The target is a PAS domain-containing protein from Alphaproteobacteria, and the sequence used here may represent just one of its domains. The binding site spans helices, strands and loops, and combines a patch of nonpolar side chains with polar and charged ones, including several arginines.

Target sequence: MLTIEGGLTVLKDMEVLAAPLPALLSYWESKRAGRLMPAPSDINPVEIPRLLPFLTIADVTYDPLDFRYRLVGTRIVEMTGVDRTGRSLREGHEGERLEERLAGLRDMLRSPAPIAFSGRFDWLGRDYRRFECIQLPLSSDGERISRLVAAYAFP

Starting minibinder, 69 residues: PSEEEERIMKLRALLDFLKDIRKQLTTFFNIEIDDKKGDEKEQKELREMHAKFLEVVNKNIEEVKRELQ

Co-folded model of the target and the binder:
Amino acid sequence: MLTIEGGLTVLKDMEVLAAPLPALLSYWESKRAGRLMPAPSDINPVEIPRLLPFLTIADVTYDPLDFRYRLVGTRIVEMTGVDRTGRSLREGHEGERLEERLAGLRDMLRSPAPIAFSGRFDWLGRDYRRFECIQLPLSSDGERISRLVAAYAFP
Amino acid sequence: PSEEEERIMKLRALLDFLKDIRKQLTTFFNIEIDDKKGDEKEQKELREMHAKFLEVVNKNIEEVKRELQ
């Protein structure tokens, strides 16, 4: 298990992921149809309503690089205390903080493949809470990531 | 809690879940449709998908409400 920037640990064994993560991976794989990545239109949240509380969907745009949430599940909002739906990195940050987040985004975009990781977050300044996440890439052109769909578990 | 009290709690939880997914997907579709301004075919497809979802979820919400009466 490897820790990546910000205390994240990459999970190499996809077979031991906590629910709901395997369900999203299976759905994503069923839509991939032999391509490197499914297209954004292949992933339809109305088909996976039981995953919605744990799901995020975010768009990635380029030149300049940006990231914007389109859907943030209610369980994620409950656990983190904030609903970032509709927010972009460039609209919410500037200066050194923006550059740091953009660097992290570039790192996530290096591989057009599923990645699972675990980490901790500070809940309401009182407790650390653990999470597991699977992040699954989508592409409009089959080459560059244009959307990220993810599921979170809070063990 | 009694067996009936447990049933009511589960029905209330289901109602809350249905209302939550309705809200989440409506926000999602509103954003998606707005982003496709100028692409009338894509907007129509998104509106139809959202409408089909709303029909199903609203029917389920009303059914759960009747069982809570």
């Amino acid at each position: 298990m490897l820790t990546i920037e910000g205390g994240l640990t990459v999970l190499k064994d996809m077979e031991v992921l906590a629910a709901p993560l395997p369900a999203l991976l299976s759905y994503w794989e069923s839509k991939r149809a032999g391509r490197l990545m499914p297209a954004p239109s292949d992933i339809n949240p109305v088909e996976i309503p039981r995953l919605l509380p744990f799901l995020t969907i975010a768009d990635v745009t380029y030149d300049p690089l940006d990231f914007r949430y389109r859907l943030v599940g209610t369980r994620i909002v409950e656990m983190t205390g904030v609903d970032r739906t509709g927010r972009s990195l460039r609209e919410g940050h500037e200066g050194e903080r923006l550059e740091e987040r953009l660097a992290g985004l570039r790192d996530m975009l290096r591989s057009p493949a599923p990645i699972a990781f675990s980490g901790r977050f500070d809940w309401l300044g009182r407790d650390y809470r653990r999470f597991e996440c699977i992040q699954l890439p989508l592409s409009s052109d089959g080459e560059r990531i244009s959307r990220l769909v993810a599921a979170y578990a809070f063990p | 809690p009694s067996e009936e009290e447990e049933r009511i709690m589960k029905l209330r939880a289901l109602l809350d879940f249905l209302k939550d997914i309705r809200k989440q997907l409506t926000t999602f579709f509103n954003i998606e449709i707005d982003d496709k301004k100028g692409d009338e075919k894509e907007q129509k497809e998104l509106r139809e998908m959202h409408a089909k979802f709303l029909e199903v979820v609203n029917k389920n919400i009303e059914e759960v409400k009747r069982e809570l009466q």

The binder meets the target mainly through its first helix, along a face running from Phe17 to Asp35, while its second helix contributes Met49 and Phe53. All structures and binding outcomes below are computed predictions, not measurements. Each mutant is compared with its parent, the best design up to that point, and every substitution is in the binder.

The first mutant carries Asp20→Ser, on the contact face of the first helix, where the aspartate rests against target Thr74. The substitution is predicted to be harmless but brings no clear gain, so the starting design remains the parent. Serine forms a hydrogen bond to Thr74, which may roughly compensate for the packing it gives up.

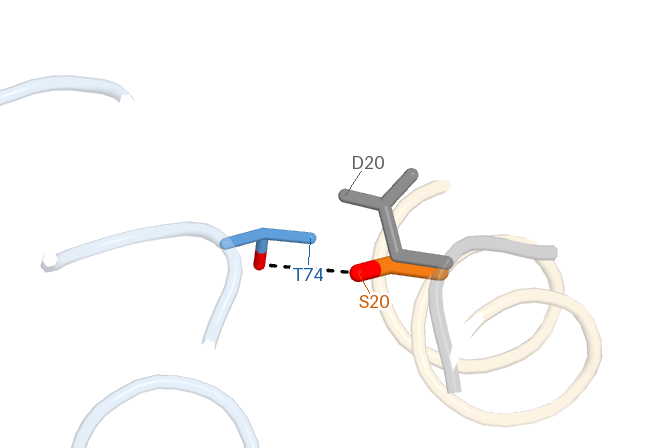
Asp20→Ser beside target Thr74, with the old side chain in gray, the new one in orange and the target in blue. Only one of the repeated predictions is pictured each time, with dashes for its possible hydrogen bonds; some don't hold up in repeat predictions, and the text doesn't count them.

One helical turn along, Gln24→Asp replaces a residue that lies against target Gly73 and Thr74 and hydrogen bonds to the Thr74 backbone. Predicted binding is stronger, and the mutant becomes the parent. Aspartate keeps these interactions, adds a hydrogen bond to the Thr74 side chain and touches target Leu52. Nearby packing also adjusts, with binder Ile21 moving from target Leu52 to Pro49. The likely advantage is that a short carboxylate can engage both the backbone and the hydroxyl of the threonine with little loss of flexibility.

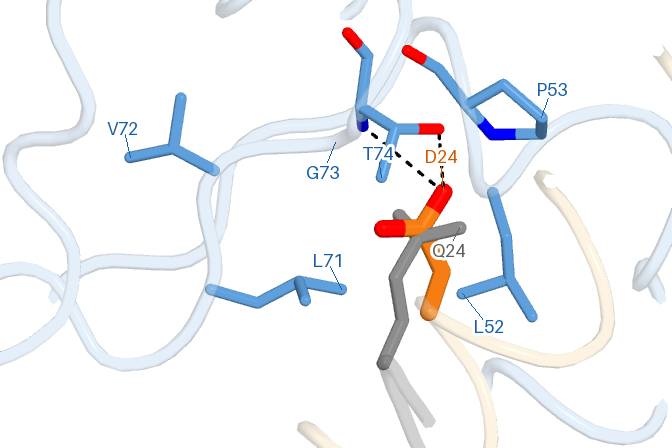
Gln24→Asp among target Leu52, Pro53 and the segment from Leu71 to Thr74.

Phe17→Tyr adds a hydroxyl to a first-helix ring that, in this parent, contacts target Arg50, Pro53 and Phe54. The change is predicted to stabilize the complex and is kept. Tyrosine gives up Phe54 but stays against Arg50 and Pro53, and it forms a hydrogen bond to the Arg50 backbone. That bond probably anchors the ring while preserving its favorable packing against proline.

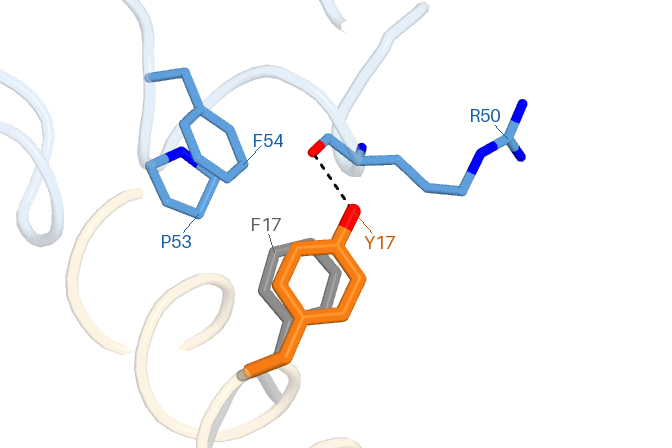
Phe17→Tyr with target Arg50, Pro53 and Phe54.

Asp20→Glu lengthens the acidic side chain by one methylene group. By now the aspartate touches target Pro53 and Thr74 and forms a salt bridge with Arg75, close to the like charge of Glu78. The predicted effect is positive, and Glu20 is carried forward. Glutamate has the same partners, so the contacts alone do not explain the gain, although its longer reach may allow a better salt bridge geometry.

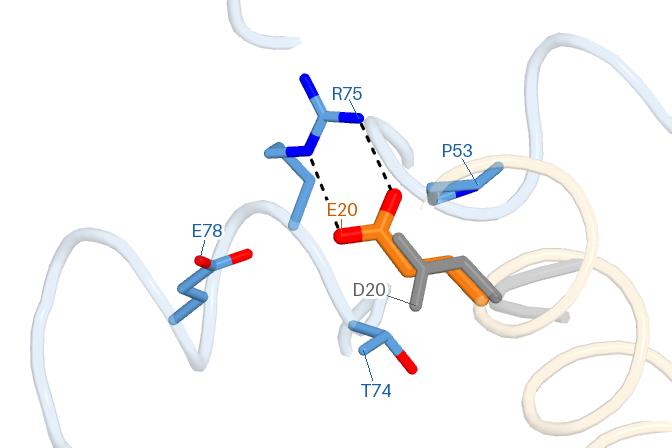
Asp20→Glu with target Pro53, Thr74, Arg75 and Glu78.

Tyr17→Phe removes the hydroxyl from the ring that sits against target Arg50 and Pro53 and bonds to the Arg50 backbone. By the model, this mutant is less likely to bind, so tyrosine stays. Phenylalanine regains the contact with target Phe54 but cannot make the hydrogen bond. The hydroxyl is thus favored with either acid at binder position 20, which supports the idea that its bond is worth more than the extra packing.

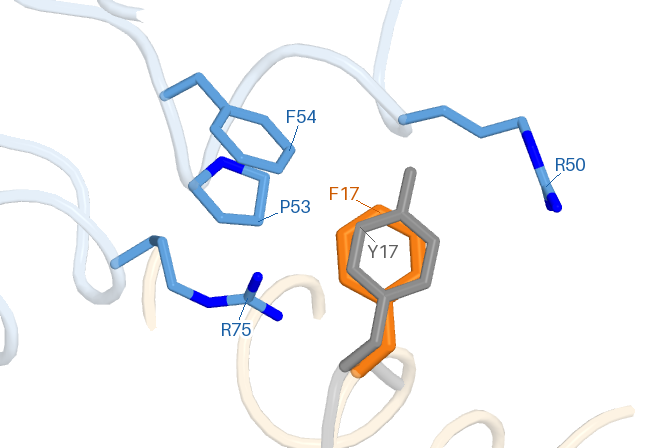
Tyr17→Phe with target Arg50, Pro53, Phe54 and Arg75.

In the next mutant, Leu25→Gly removes a first-helix side chain that leans on target Leu52. The substitution is predicted to be helpful and joins the parent. Glycine itself hardly reaches Leu52, but binder Phe28, one turn away, leaves target Val46 and gains Ile43, Leu52 and Ile57. A salt bridge from binder Glu32 to target Arg70 is lost. Glycine usually costs a helix some stability, but here the vacated space seems to let the neighboring ring settle more fully into the nonpolar patch.

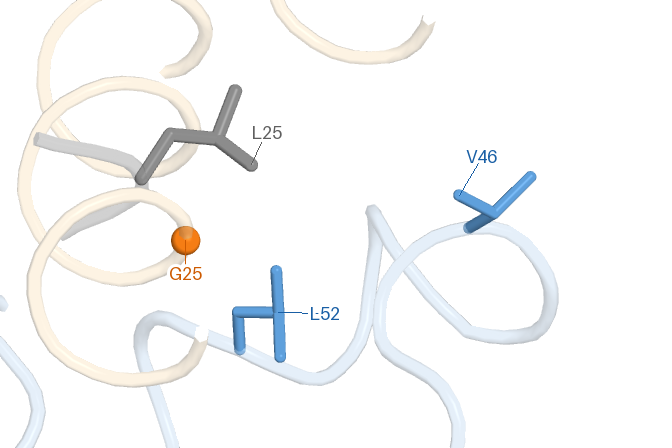
Leu25→Gly near target Val46 and Leu52.

Asp16→Lys reverses the charge of a first-helix residue that has no persistent contact with the target. The model makes this mutant more likely to bind, and it becomes the parent. Lysine forms a salt bridge with target Glu78, although it also approaches the positive Arg75. Farther along the helix, binder Asp35 loses both its salt bridge to target Arg70 and its proximity to the like-charged Asp59. The new ion pair is a plausible source of the gain, particularly as Glu78 also lies near the binder's negative Glu20.

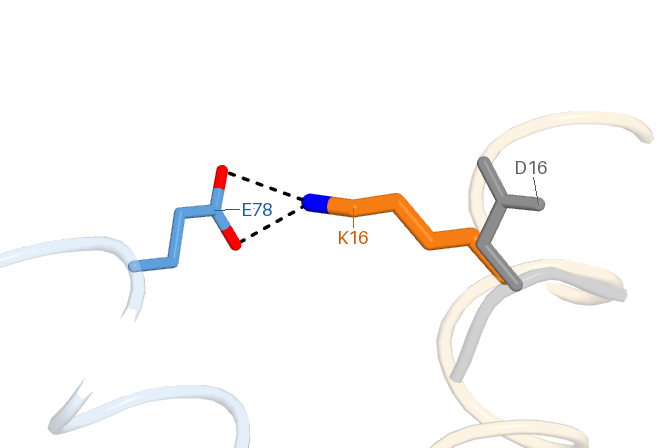
Asp16→Lys with target Glu78.

Toward the far end of the first helix, Lys36→Tyr replaces a side chain that only grazes target Ser41. Predicted binding is essentially unchanged, and the parent keeps its lysine. Tyrosine makes the same marginal contact, suggesting that this position is too peripheral for an aromatic ring to contribute.

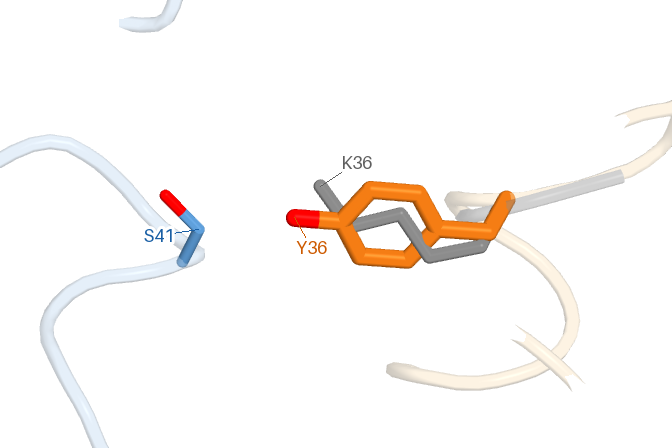
Lys36→Tyr near target Ser41.

Tyr17→Arg puts a flexible, positive side chain in place of the ring that contacts target Pro53 and hydrogen bonds to the Arg50 backbone. The predicted effect is negative, and the substitution is dropped. Arginine loses the tyrosine's contacts and instead lies against target Phe54, near Arg75. Both the missing anchor and repulsion between the arginines probably count against it.

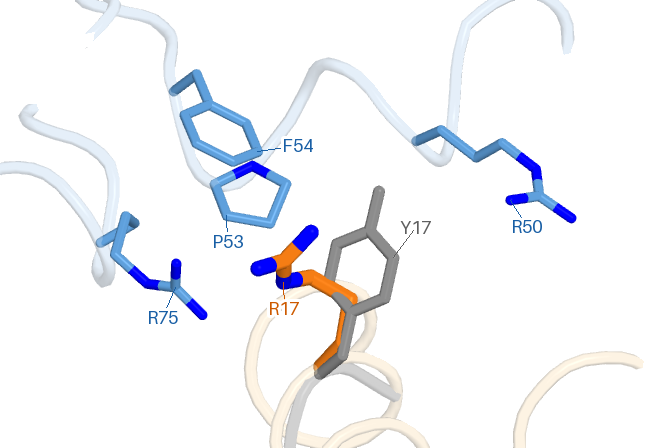
Tyr17→Arg with target Arg50, Pro53, Phe54 and Arg75.

Asp24→Met places a nonpolar chain where aspartate touches target Leu52, Leu71, Gly73 and Thr74 and bonds to the threonine's backbone and side chain. Predicted binding is weaker, so Asp24 is retained. Methionine packs against the same residues but makes neither hydrogen bond. Filling this space is apparently no substitute for satisfying the polar groups of Thr74.

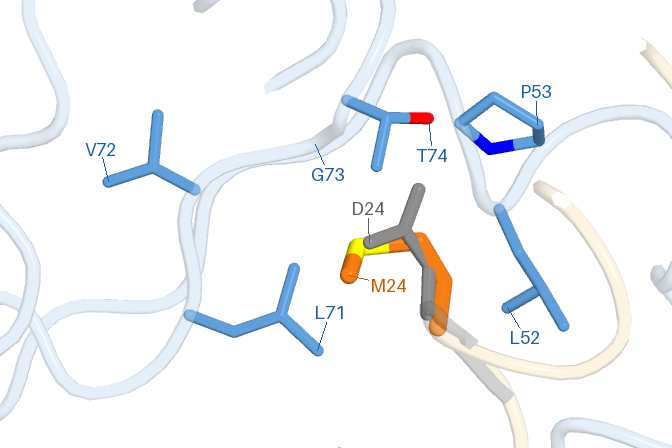
Asp24→Met among target Leu52, Pro53 and residues Leu71 to Thr74.

Glu20→Ile exchanges the acid that lies on target Pro53 and Thr74 and pairs with Arg75 for a branched hydrocarbon. This is predicted to destabilize the complex greatly, and the parent stands. Isoleucine still touches Pro53 and Thr74, but the salt bridge is gone and the binder shifts on the target. Binder Lys16 parts from target Glu78, and binder Asp24 from target Leu71. Serine was tolerated here in the starting design, which had no Arg75 bridge to lose, so the penalty probably reflects disruption of the charge network that has since formed, perhaps compounded by bulk near the backbone.

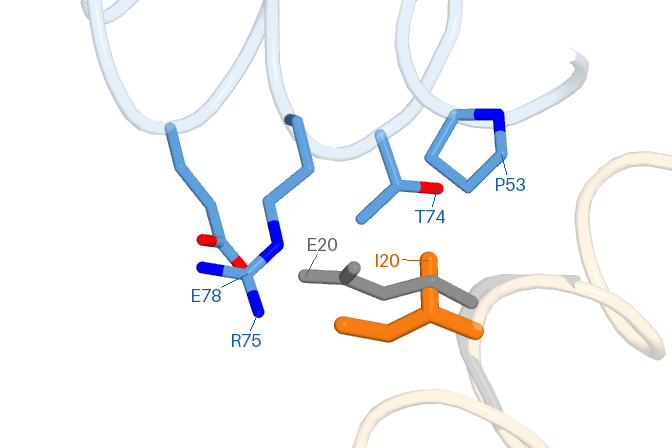
Glu20→Ile with target Pro53, Thr74, Arg75 and Glu78.

Asp24→Leu keeps roughly the shape of the aspartate, which hydrogen bonds to target Thr74 amid Leu52, Leu71 and Gly73, but makes it nonpolar. The change is predicted to be very harmful and is not kept. Leucine retains those neighbors and adds target Pro53, yet forms no hydrogen bonds. Binder Glu20 gains a bond to Thr74 but leaves Pro53, and binder Phe28 and Phe53 both lose some packing. As with methionine, the missing polar interactions are the likely cause, and the less adaptable branched chain may explain the larger penalty.

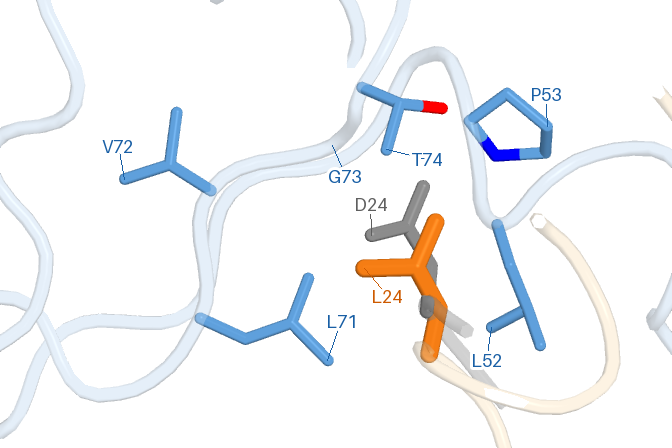
Asp24→Leu among target Leu52, Pro53 and residues Leu71 to Thr74.

On the binder's second helix, Phe53→Tyr adds a hydroxyl to a ring that contacts target Val46 and Leu52. The mutant is less likely to bind, by the model, and phenylalanine stays. Tyrosine keeps Val46 but trades Leu52 for Pro49, while binder Phe28 loses target Ile43 and Leu52. In contrast to Tyr17, this tyrosine finds no hydrogen bond partner on the target, so its hydroxyl may simply disturb a nonpolar cluster.

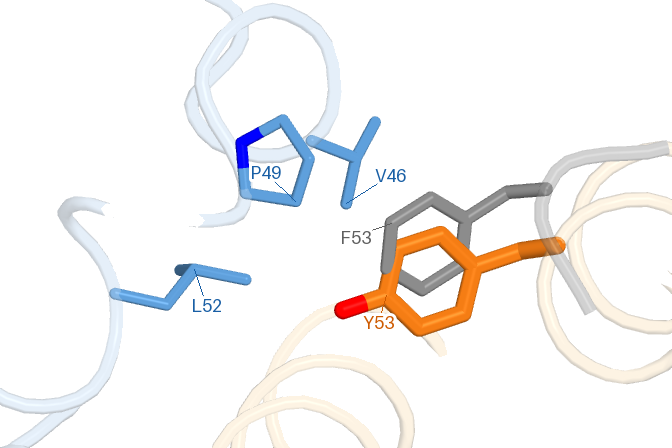
Binder Phe53→Tyr with target Val46, Pro49 and Leu52.

Back on the first helix, Ile21→Phe enlarges a side chain that rests on target Pro49 and Pro53. Predicted binding is much weaker, and the parent is unchanged. The ring contacts target Val46, Pro49 and Leu52, while the backbone hydrogen bond made by binder Tyr17 moves from target Arg50 to Pro49. Binder Asp24 also loses target Leu71, and binder Phe28 loses target Ile43. Phenylalanine appears too large to fit without displacing its neighbors.

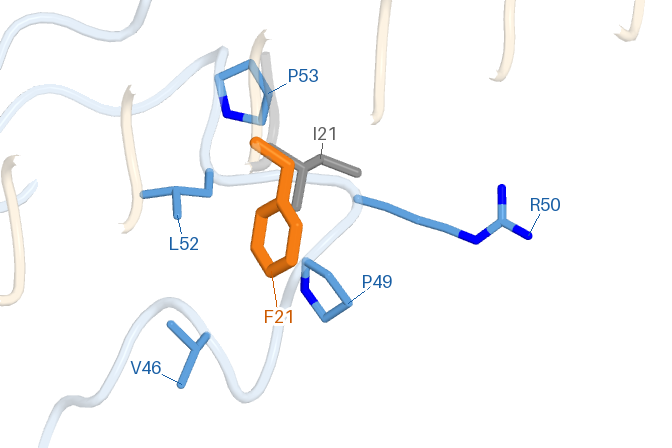
Ile21→Phe with target Val46, Pro49, Arg50, Leu52 and Pro53.

Phe29→Val shortens a first-helix residue that covers target Pro45 and Val46. The predicted effect is strongly negative, so Phe29 remains. The model cannot place this mutant on the target with confidence, leaving no reliable contacts to interpret. Valine may be too short to reach the patch, and its branching next to the backbone is also unfavorable in a helix.

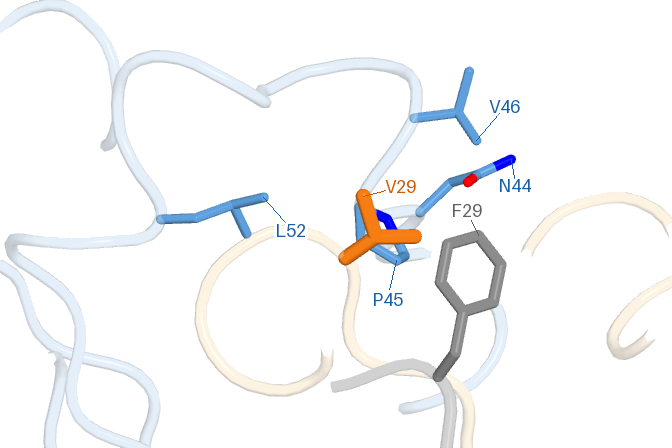
Phe29→Val, with the mutant overlaid on the parent's pose, near target Asn44, Pro45, Val46 and Leu52.

Phe29→Leu replaces the same ring over target Pro45 and Val46 with a different aliphatic side chain. It is predicted to be harmless, though with no clear advantage, and the parent keeps phenylalanine. Leucine holds Pro45 but not Val46, and binder Phe28 picks up target Leu71. Taken with the valine result, this suggests that the position needs nonpolar reach and compatibility with the helix more than aromaticity.

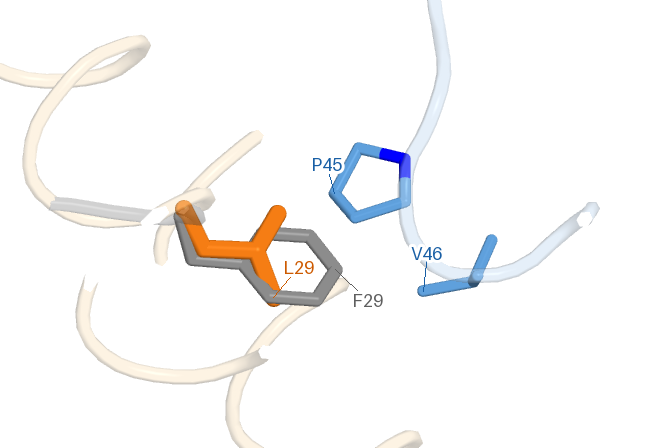
Phe29→Leu with target Pro45 and Val46.

Lys36→Arg preserves the positive charge at the position that brushes target Ser41. The predicted effect is about neutral, and the substitution is not carried forward. Arginine likewise scarcely meets Ser41. Nearby salt bridges rearrange, with binder Glu32 pairing with target Arg147 and binder Asp35 replacing Asp34 at target Arg70, apparently to no net benefit.

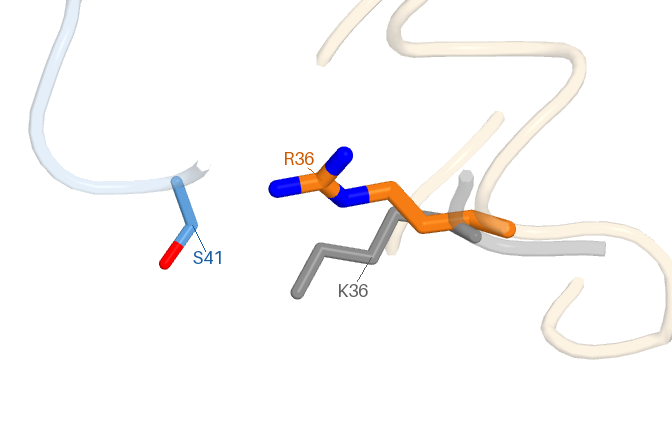
Lys36→Arg near target Ser41.

Asp34→Glu extends the first-helix acid that forms a salt bridge with target Arg70 in the parent. The substitution is predicted to be harmful, so aspartate is retained. Glutamate makes no lasting contact with the target. Binder Glu32 and Asp35 pair with Arg70 instead, but binder Phe28 loses target Ile43, Leu52 and Leu55. The replacement salt bridges probably cannot make up for the loss of central packing.

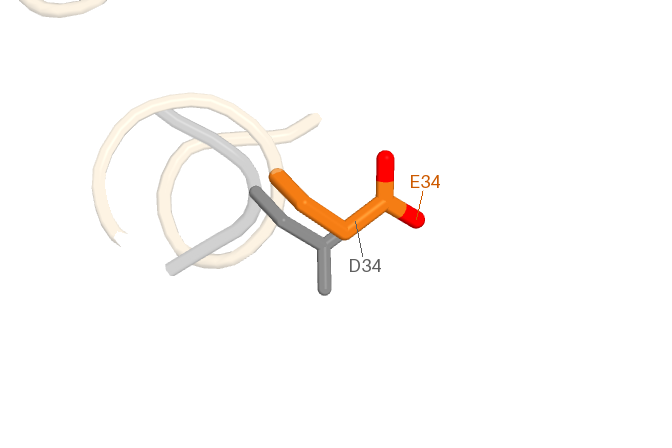
Asp34→Glu, with the parent overlaid on the mutant's pose and no target residue close enough to be drawn.

Tyr17→Trp introduces a larger ring system where tyrosine lies against target Arg50 and Pro53 and bonds to the Arg50 backbone. By the model, the mutant is far less likely to bind, and it is set aside. No dependable binding pose emerges, so the reason is uncertain. The indole may be too broad for the site, and its nitrogen is unlikely to reach the position of the tyrosine hydroxyl.

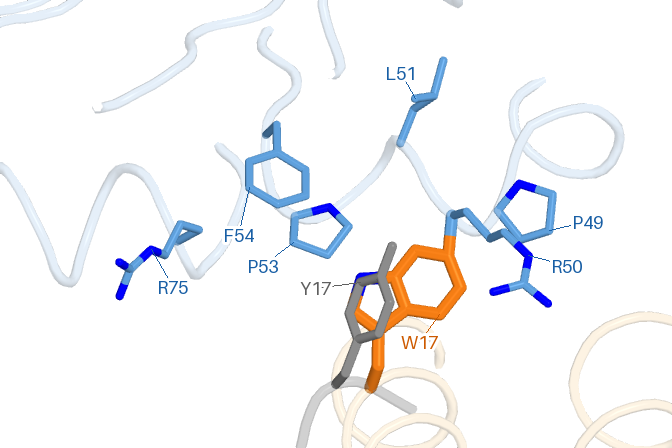
Tyr17→Trp with target Pro49, Arg50, Leu51, Pro53, Phe54 and Arg75.

The best design of the series is Asp16→Lys/Phe17→Tyr/Asp20→Glu/Gln24→Asp/Leu25→Gly. Its predicted binding is much stronger than that of the starting design, and its interface is modeled with confidence.

Final sequence: PSEEEERIMKLRALLKYLKEIRKDGTTFFNIEIDDKKGDEKEQKELREMHAKFLEVVNKNIEEVKRELQ

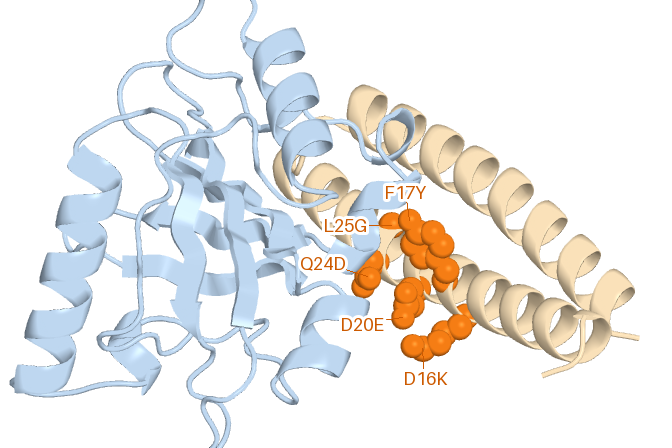
The whole final complex, with the target in pale blue, the binder in pale orange and the side chains that differ from the start as orange spheres.

Against this target, the predictions favor a helix that combines well-placed polar groups with closely fitted nonpolar packing. Binder position 17 does best with tyrosine, which lies on target Pro53 and bonds to the Arg50 backbone. Position 24 prefers aspartate, which engages both the backbone and the side chain of target Thr74. Glutamate at position 20 and lysine at position 16 complement the target's Arg75 and Glu78, respectively. At the other end of the interface, binder Asp34 and Asp35 pair with target Arg70 and Arg147, and the shorter acid is preferred at position 34.

In the favored nonpolar arrangement, binder Phe28 sits among target Ile43, Pro45, Leu52, Leu55 and Ile57, with glycine at binder position 25 apparently giving it room. Around it, the model favors isoleucine at position 21, phenylalanine or leucine at 29, and phenylalanine at 53, while position 36 is indifferent to the residues tried. The predictions argue against nonpolar replacements at 20 and 24, arginine or tryptophan at 17, a bulky ring at 21, valine at 29 and an added hydroxyl at 53.